# Designing a minibinder for ABC-three component system middle component 2

The target is bacterial ABC-three component system middle component 2.

Target sequence: MNNNGLFNSLFEMELRTLLLLSVDVKNPYAIERIVALDFISCYAADFSLPHGNLHGENNYKYGEISNRRLLVQQAVKALVLKGLVNVVIGRGYLFSISEQGKMFIKKLENTYAKDYKTIAKAAVKKYRKDSDEEVLALIQYFSLKSLKG

Starting binder: MKLRVAFYDEDANRVKAVEIDADGDAREILEKILKEAEEVAKEYGDIIVVIQLGDKAVAFRMTLEDGRPELAESREEVVEKLQELIDEAEEQ

Structure prediction before any mutation:
Amino acid sequence: MNNNGLFNSLFEMELRTLLLLSVDVKNPYAIERIVALDFISCYAADFSLPHGNLHGENNYKYGEISNRRLLVQQAVKALVLKGLVNVVIGRGYLFSISEQGKMFIKKLENTYAKDYKTIAKAAVKKYRKDSDEEVLALIQYFSLKSLKG
Amino acid sequence: MKLRVAFYDEDANRVKAVEIDADGDAREILEKILKEAEEVAKEYGDIIVVIQLGDKAVAFRMTLEDGRPELAESREEVVEKLQELIDEAEEQ
């Protein structure tokens, strides 16, 4: 376990996942889309989105994707068990915020949550027409671009 | 089989998308993709090319060097990525 900067706490991932789902209530997300849009929202400046990078500059952020996927899976499971996220069956398991989840989000007042939600809205809008696979592949490119320059 | 090919500019905006038949040799398929990518790069500068088949995708970059579009990776490396993408789709 030599990558001390690669993990977020489970609670923080639960919060971000809920905030992300709250900005696009019409479209349930697969795990892959949650992973991709959370990454983009955390490193928004790299994708020409507002508010800079919430998690700072990290030239090795590409290595975080696999660990982020695991943490997102754990967070989504916890949120479903808490009744804050619904499971929707489509071409696999999809996830959307529940009414209880919406009520929970309304009570968040801290600056990080407000900033994340604002950025997430922009990220969702920017990539609404892109497939989950396209957005994940784009993230890999930004890792390569960072290494080269 | 049809590949979905999307082109992104330096700001990660999607500026074009096309479908290309995946029939034939990976090198021939890449030539079709590169033909489109070169025209996009001439218009938009450096671009990212994302190729999707089924539930998998690969990407490569095209740069504009002195007005000339060039692959940022070796041609052989991109052919290998594309061949692996095609092989994986056929296993499904």
């Amino acid at each position: 376990m030599n990558n001390n900067g690669l993990f977020n706490s489970l609670f923080e991932m639960e919060l971000r996942t809920l905030l992300l789902l709250s900005v696009d209530v019409k479209n349930p997300y697969a795990i892959e889309r949650i992973v991709a849009l959370d990454f983009i929202s955390c490193y928004a400046a790299d994708f020409s989105l507002p508010h800079g990078n919430l998690h700072g500059e990290n030239n090795y952020k590409y290595g975080e994707i696999s660990n982020r996927r695991l943490l997102v899976q754990q967070a989504v499971k916890a949120l479903v068990l808490k009744g804050l996220v619904n499971v929707v069956i489509g071409r696999g398991y999809l996830f959307s915020i529940s009414e209880q989840g919406k009520m929970f989000i309304k009570k968040l007042e801290n600056t990080y949550a407000k900033d994340y939600k604002t950025i997430a809205k922009a990220a969702v809008k920017k990539y609404r027409k892109d497939s989950d696979e396209e957005v994940l592949a784009l993230i890999q490119y930004f890792s390569l671009k960072s290494l080269k320059g | 089989m049809k590949l979905r090919v999307a082109f992104y500019d330096e700001d990660a905006n999607r500026v074009k998308a096309v479908e290309i038949d995946a029939d034939g040799d990976a090198r021939e398929i890449l030539e079709k993709i590169l033909k489109e990518a070169e025209e996009v790069a001439k218009e938009y500068g450096d671009i990212i090319v994302v190729i999707q088949l089924g539930d998998k995708a690969v990407a490569f970059r095209m740069t504009l060097e002195d007005g000339r579009p060039e692959l940022a990776e070796s041609r052989e490396e991109v052919v290998e990525k594309l061949q692996e993408l095609i092989d994986e789709a056929e296993e499904q």

None of these binders has been made or assayed, so all structures and outcomes are computed predictions.

## 1. What do the binder replacements K56D and E73M do?

Prediction: The variant ranks about level with the starting design, which remains the incumbent. Strand position 56 only grazes target E133 as either lysine or aspartate, and loop position 73 makes no lasting contact. Binder A59 gains packing on target A137, while binder D55 ends up near the like-charged E133.

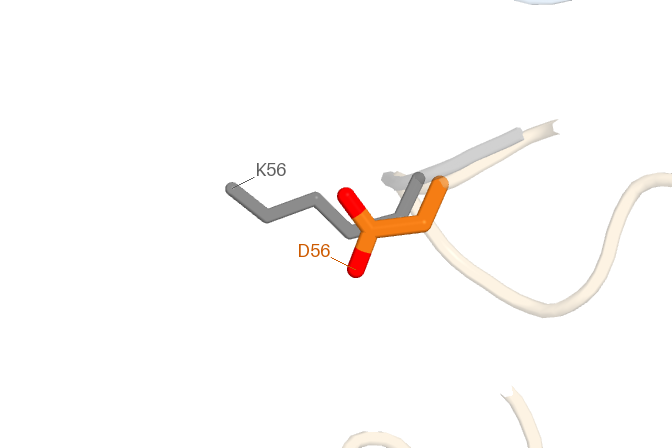
K56D, with no target residue near enough to draw; close-ups show old side chains in gray, new ones in orange and target residues in blue. In every panel, a dashed line is a polar contact in that particular model; some don't hold up in repeat predictions, and the text doesn't count them.

## 2. How does the binder fare with Q52S and K56N?

Prediction: It ranks better and becomes the incumbent. Strand residue Q52 hydrogen-bonds to target S131 and E133, whereas serine only brushes the target, as does N56. Elsewhere, binder R61 gains a hydrogen bond to target Y141, and binder R4 loses one to the target K129 backbone. These contacts do not readily explain the gain.

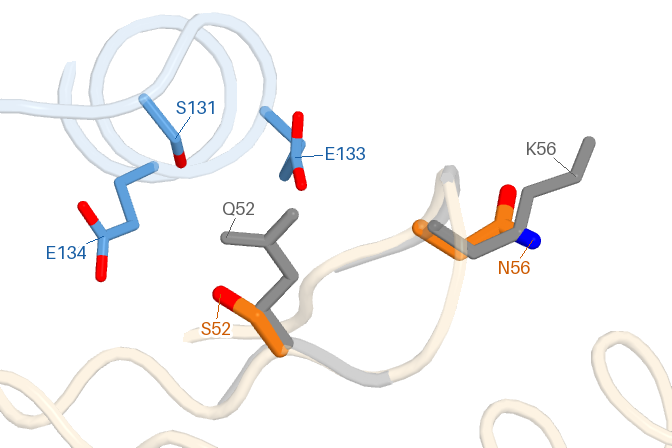
Q52S and K56N with target S131, E133 and E134.

## 3. What follows from R4N and R61E?

Prediction: These strand replacements are expected to enhance affinity, and both carry forward. N4 hydrogen-bonds to target E134 in place of arginine's salt bridge. E61 preserves the packing and hydrogen bond with target Y141 and adds a salt bridge to target K145. An acid plausibly suits this lysine-bearing stretch, though neither replacement is tested alone.

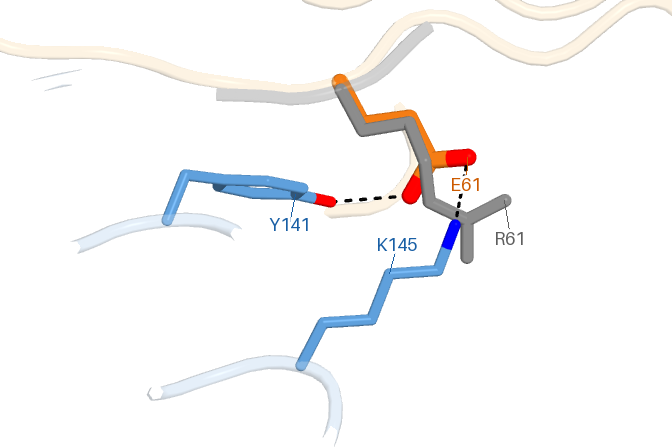
R61E with target Y141 and K145.

## 4. What happens with Y8I and G54R?

Prediction: The variant ranks far worse and is dropped. No reliable complex emerges. In the incumbent, strand residue Y8 hydrogen-bonds to target D130 and rests against it and L138, while loop residue G54 skims target E133. Isoleucine lacks tyrosine's hydroxyl and reach, but losing a flexible glycine could also matter.

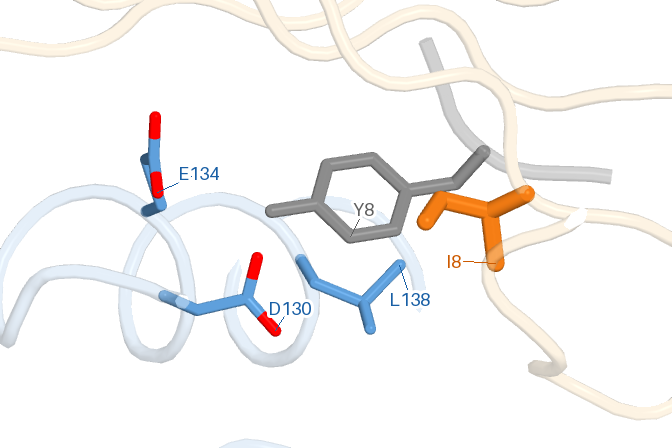
Y8I with target D130, E134 and L138.

## 5. How do A6R and N13D compare with the incumbent?

Prediction: Together they are expected to reduce affinity, so neither stays. On the first strand, R6 forms a salt bridge with target E134, which alanine hardly reaches, but binder R14 loses its own bridge there. The arginines may compete. Loop residue 13 trades a hydrogen bond to target K126 for a salt bridge.

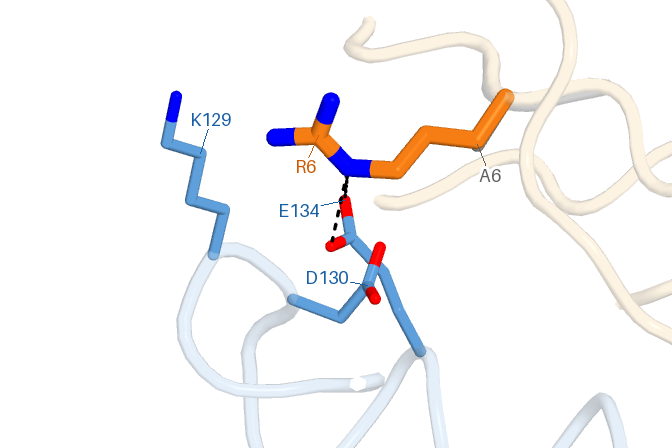
A6R with target K129, D130 and E134.

## 6. What is the effect of N13E and A59M?

Prediction: The pair ranks far worse, and the incumbent stands. Binder E13 replaces asparagine's hydrogen bond to target K126 with a salt bridge and packing. On its strand, M59 lies against target Y141, which alanine scarcely meets. These contacts look favorable and leave the drop unexplained.

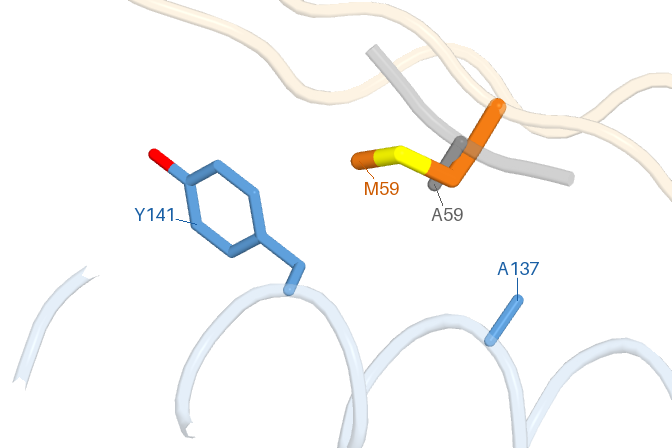
A59M with target A137 and Y141.

## 7. What does I48T do alone?

Prediction: The ranking is essentially unchanged, and isoleucine stays. Strand residue I48 sits against target L138, Y141 and F142; the smaller, more polar threonine gives up F142. Binder E61 loses its hydrogen bond to target Y141 but gains packing on K145.

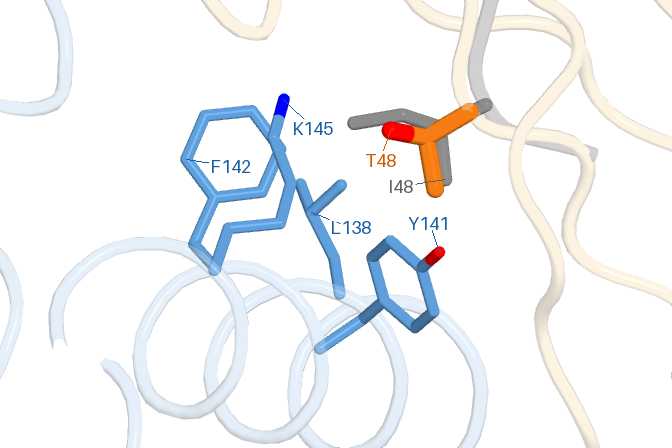
I48T with target L138, Y141, F142 and K145.

## 8. Where do Y8F and F60L leave the design?

Prediction: A large reduction in affinity is expected, and both are discarded. Binder F8 still rests on target D130 and L138 but has no hydroxyl to hydrogen-bond with D130. Strand position 60 loses its faint contact with target Y141. The missing bond is a plausible cause, although F60 might also support the binder's fold.

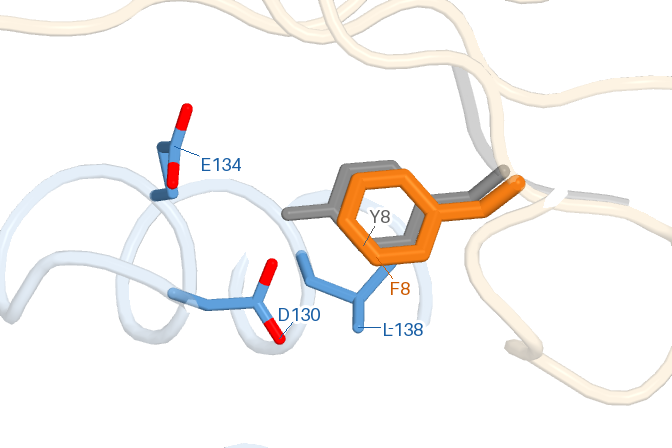
Y8F with target D130, E134 and L138.

## 9. What about A57L with F60L?

Prediction: This variant ranks far worse and is set aside. Its placement on the target is uncertain. In the incumbent, strand residue A57 fits against target E133, where leucine may be too bulky. However, F60L also appears in round 8 and could contribute to both losses.

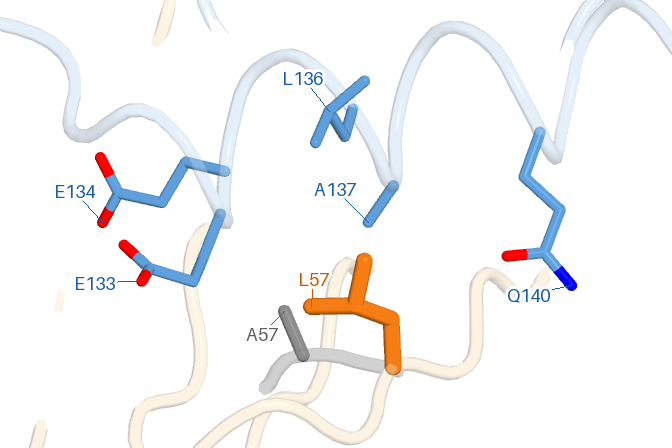
A57L with target E133, E134, A137 and nearby residues.

## 10. How does the binder respond to R14Y and E61R?

Prediction: Affinity is expected to fall sharply, so the incumbent holds. No dependable binding arrangement is found. Tyrosine cannot reproduce loop residue R14's salt bridges with target D130 and E134, and R61 puts positive charge where glutamate pairs with target K145. Earlier designs dock with R61, which casts more suspicion on R14Y.

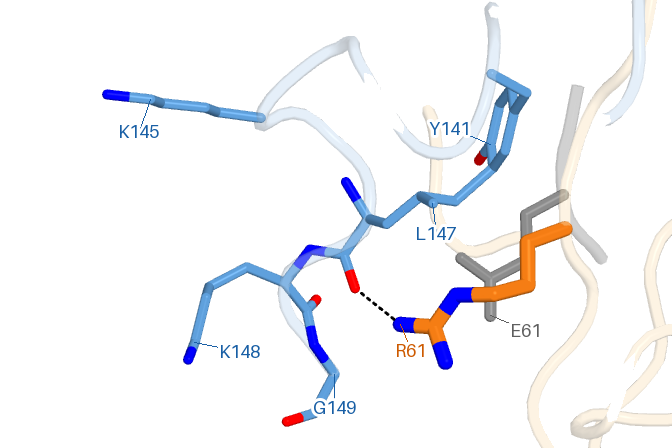
E61R with target Y141, K145, K148 and nearby residues.

## 11. What comes of S52Q and G54K?

Prediction: They rank about even with the incumbent and are not adopted. Binder Q52 restores hydrogen bonds to target S131 and E133, while K54 finds no stable partner. With no net gain here, and a gain when Q52 leaves in round 2, those bonds seem dispensable.

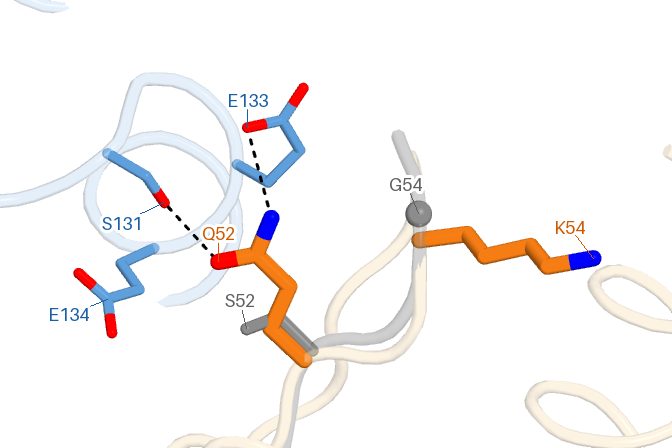
S52Q and G54K with target S131, E133 and E134.

## 12. What do L3A and A12S change?

Prediction: The design ranks better and takes over as incumbent. Strand position 3 has no sustained target contact either way. In the loop, A12 bonds through its backbone to target Y127 and touches F142. Serine keeps the F142 contact and hydrogen-bonds to both K126 and Y127, while binder N13 loses its bond to K126. The small hydroxyl-bearing side chain probably helps, though L3A may contribute.

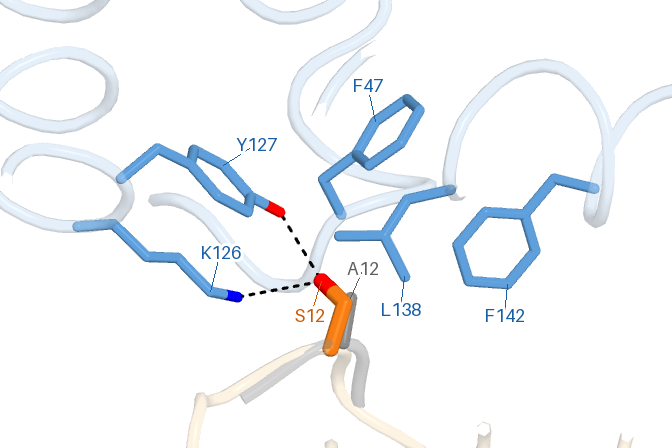
A12S with target K126, Y127, F142 and nearby residues.

## 13. How does I48T fare in this incumbent?

Prediction: It ranks far worse, and I48 remains. Threonine retains contact with target L138 but loses Y141 and F142. Binder S12 also loses its hydrogen bonds and its F142 contact. Since the same replacement is neutral in round 7, the S12 loop may depend on isoleucine's packing to stay seated.

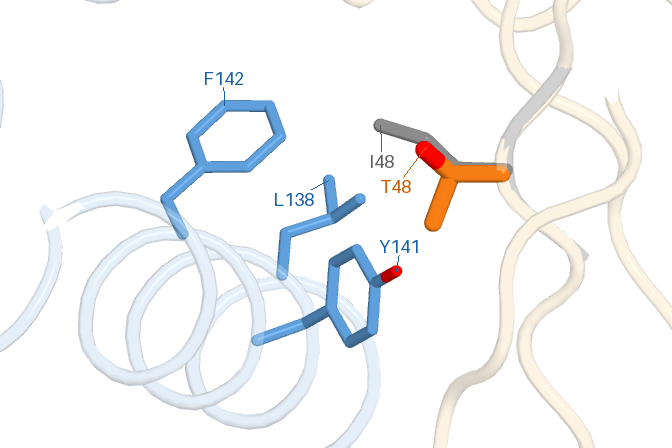
I48T with target L138, Y141 and F142.

## 14. What does N13D do by itself?

Prediction: It is expected to reduce affinity and is not kept. Binder N13 now barely reaches target K126. Aspartate forms a salt bridge there, but neighboring S12 loses its hydrogen bonds to target K126 and Y127. Rounds 5 and 6 also add this bridge and rank worse, suggesting that an acid here costs more than it returns.

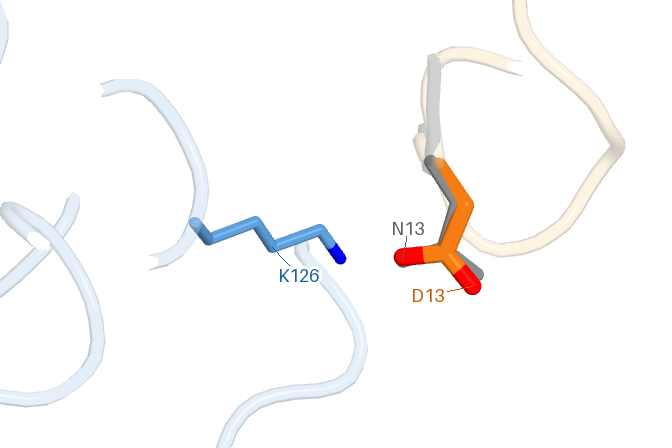
N13D with target K126.

## 15. What is the outcome of Y8W and A59R?

Prediction: The variant ranks far worse, leaving the incumbent in place. It cannot be docked with confidence. Tryptophan is larger than binder Y8 and lacks the hydroxyl that bonds to target D130. Arginine brings bulk and charge where binder A59 meets the small, nonpolar target A137. Either could disrupt the fit.

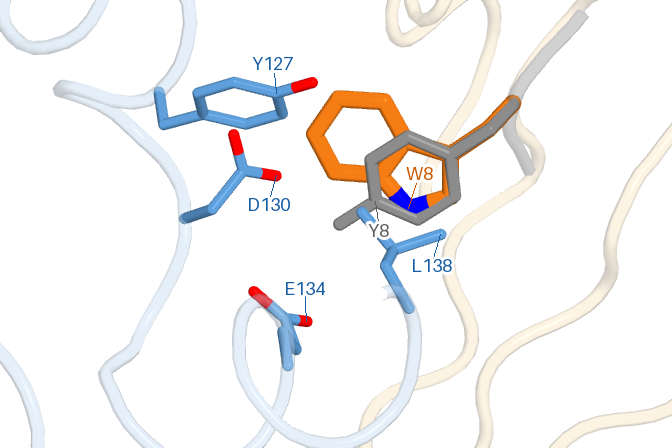
Y8W laid onto the earlier design's pose, with target Y127, D130, E134 and L138.

## 16. What does A59V do alone?

Prediction: Valine is expected to enhance affinity and joins the incumbent. Position 59 shifts its packing from target A137 to Y141. Binder V50 moves from target L138 to A137, binder S12 gains L138, binder R14 gains K129, and binder I48 loses F142. A compact, branched side chain suits a strand and seems to improve the fit against this helix. Methionine also reaches Y141 in round 6, but N13E obscures its effect.

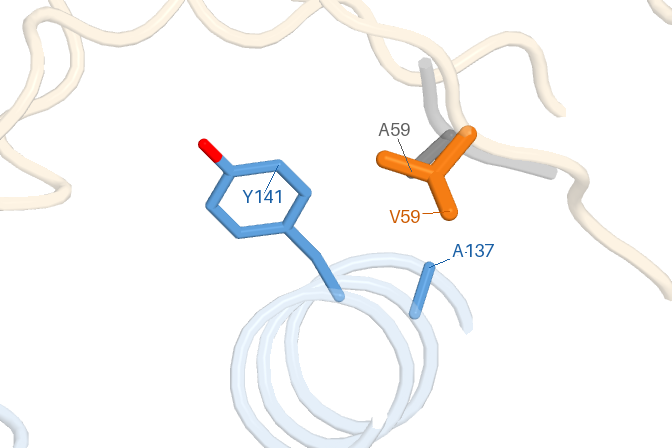
A59V with target A137 and Y141.

## 17. What is the effect of V50A?

Prediction: It ranks far worse, so valine stays. Strand residue V50 nestles against target E134 and A137, while alanine holds no consistent contact. Binder S12 also loses target L138. Binder V59 picks up A137, but that apparently cannot make up for the lost packing.

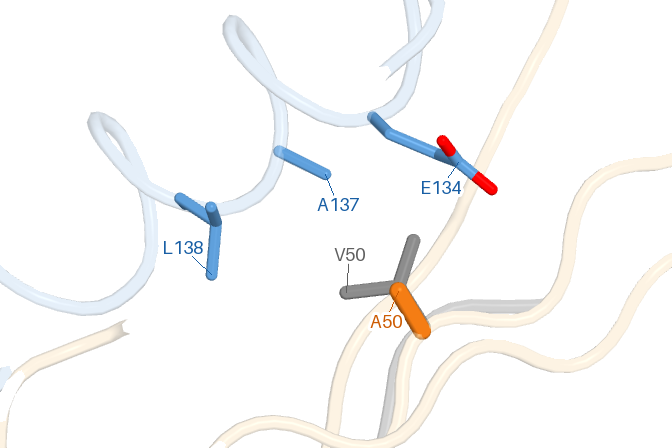
V50A with target E134, A137 and L138.

## What does this target want from a binder?

The best design comes from round 16 and carries L3A, R4N, A12S, Q52S, K56N, A59V and R61E. It ranks far better than the start, with a confidently modelled interface.

Final binder: MKANVAFYDEDSNRVKAVEIDADGDAREILEKILKEAEEVAKEYGDIIVVISLGDNAVVFEMTLEDGRPELAESREEVVEKLQELIDEAEEQ

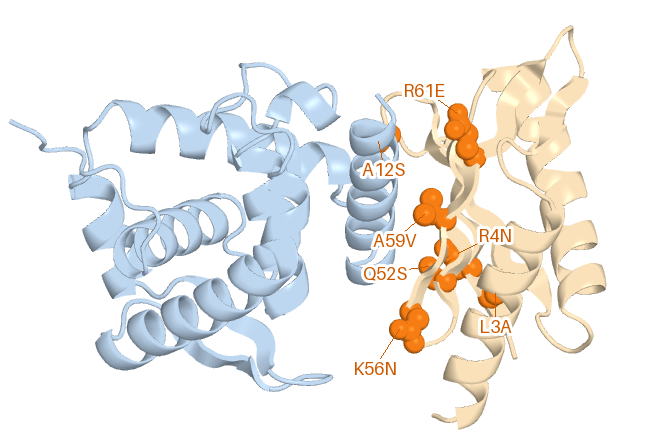
The final complex, with the target pale blue, the binder pale orange and side chains that differ from the start as orange spheres.

The predictions favor compact nonpolar side chains along the target helix bearing E134, A137, L138 and Y141. Binder I48, V50 and V59 supply them, each supported by a single-replacement round, and A57 rests on target E133.

Around this patch, they favor binder S12 hydrogen-bonding to target K126 and Y127, beside binder D11, which bonds to target S48 and K126. Target D130 and E134 are met by the binder's Y8 hydroxyl, positive R14 and polar N4, while binder E61 bonds to target Y141. Support for these choices is less direct, since D11 is never varied and the others change only in pairs.

The predictions argue against shrinking binder V50, making position 48 polar once S12 is present, or placing an acid at 13. More tentatively, they discourage replacing binder Y8, R14 or F60, enlarging A57, or putting arginine at 6 or 59. An added salt bridge is no assurance of better predicted affinity, especially when neighboring contacts are lost.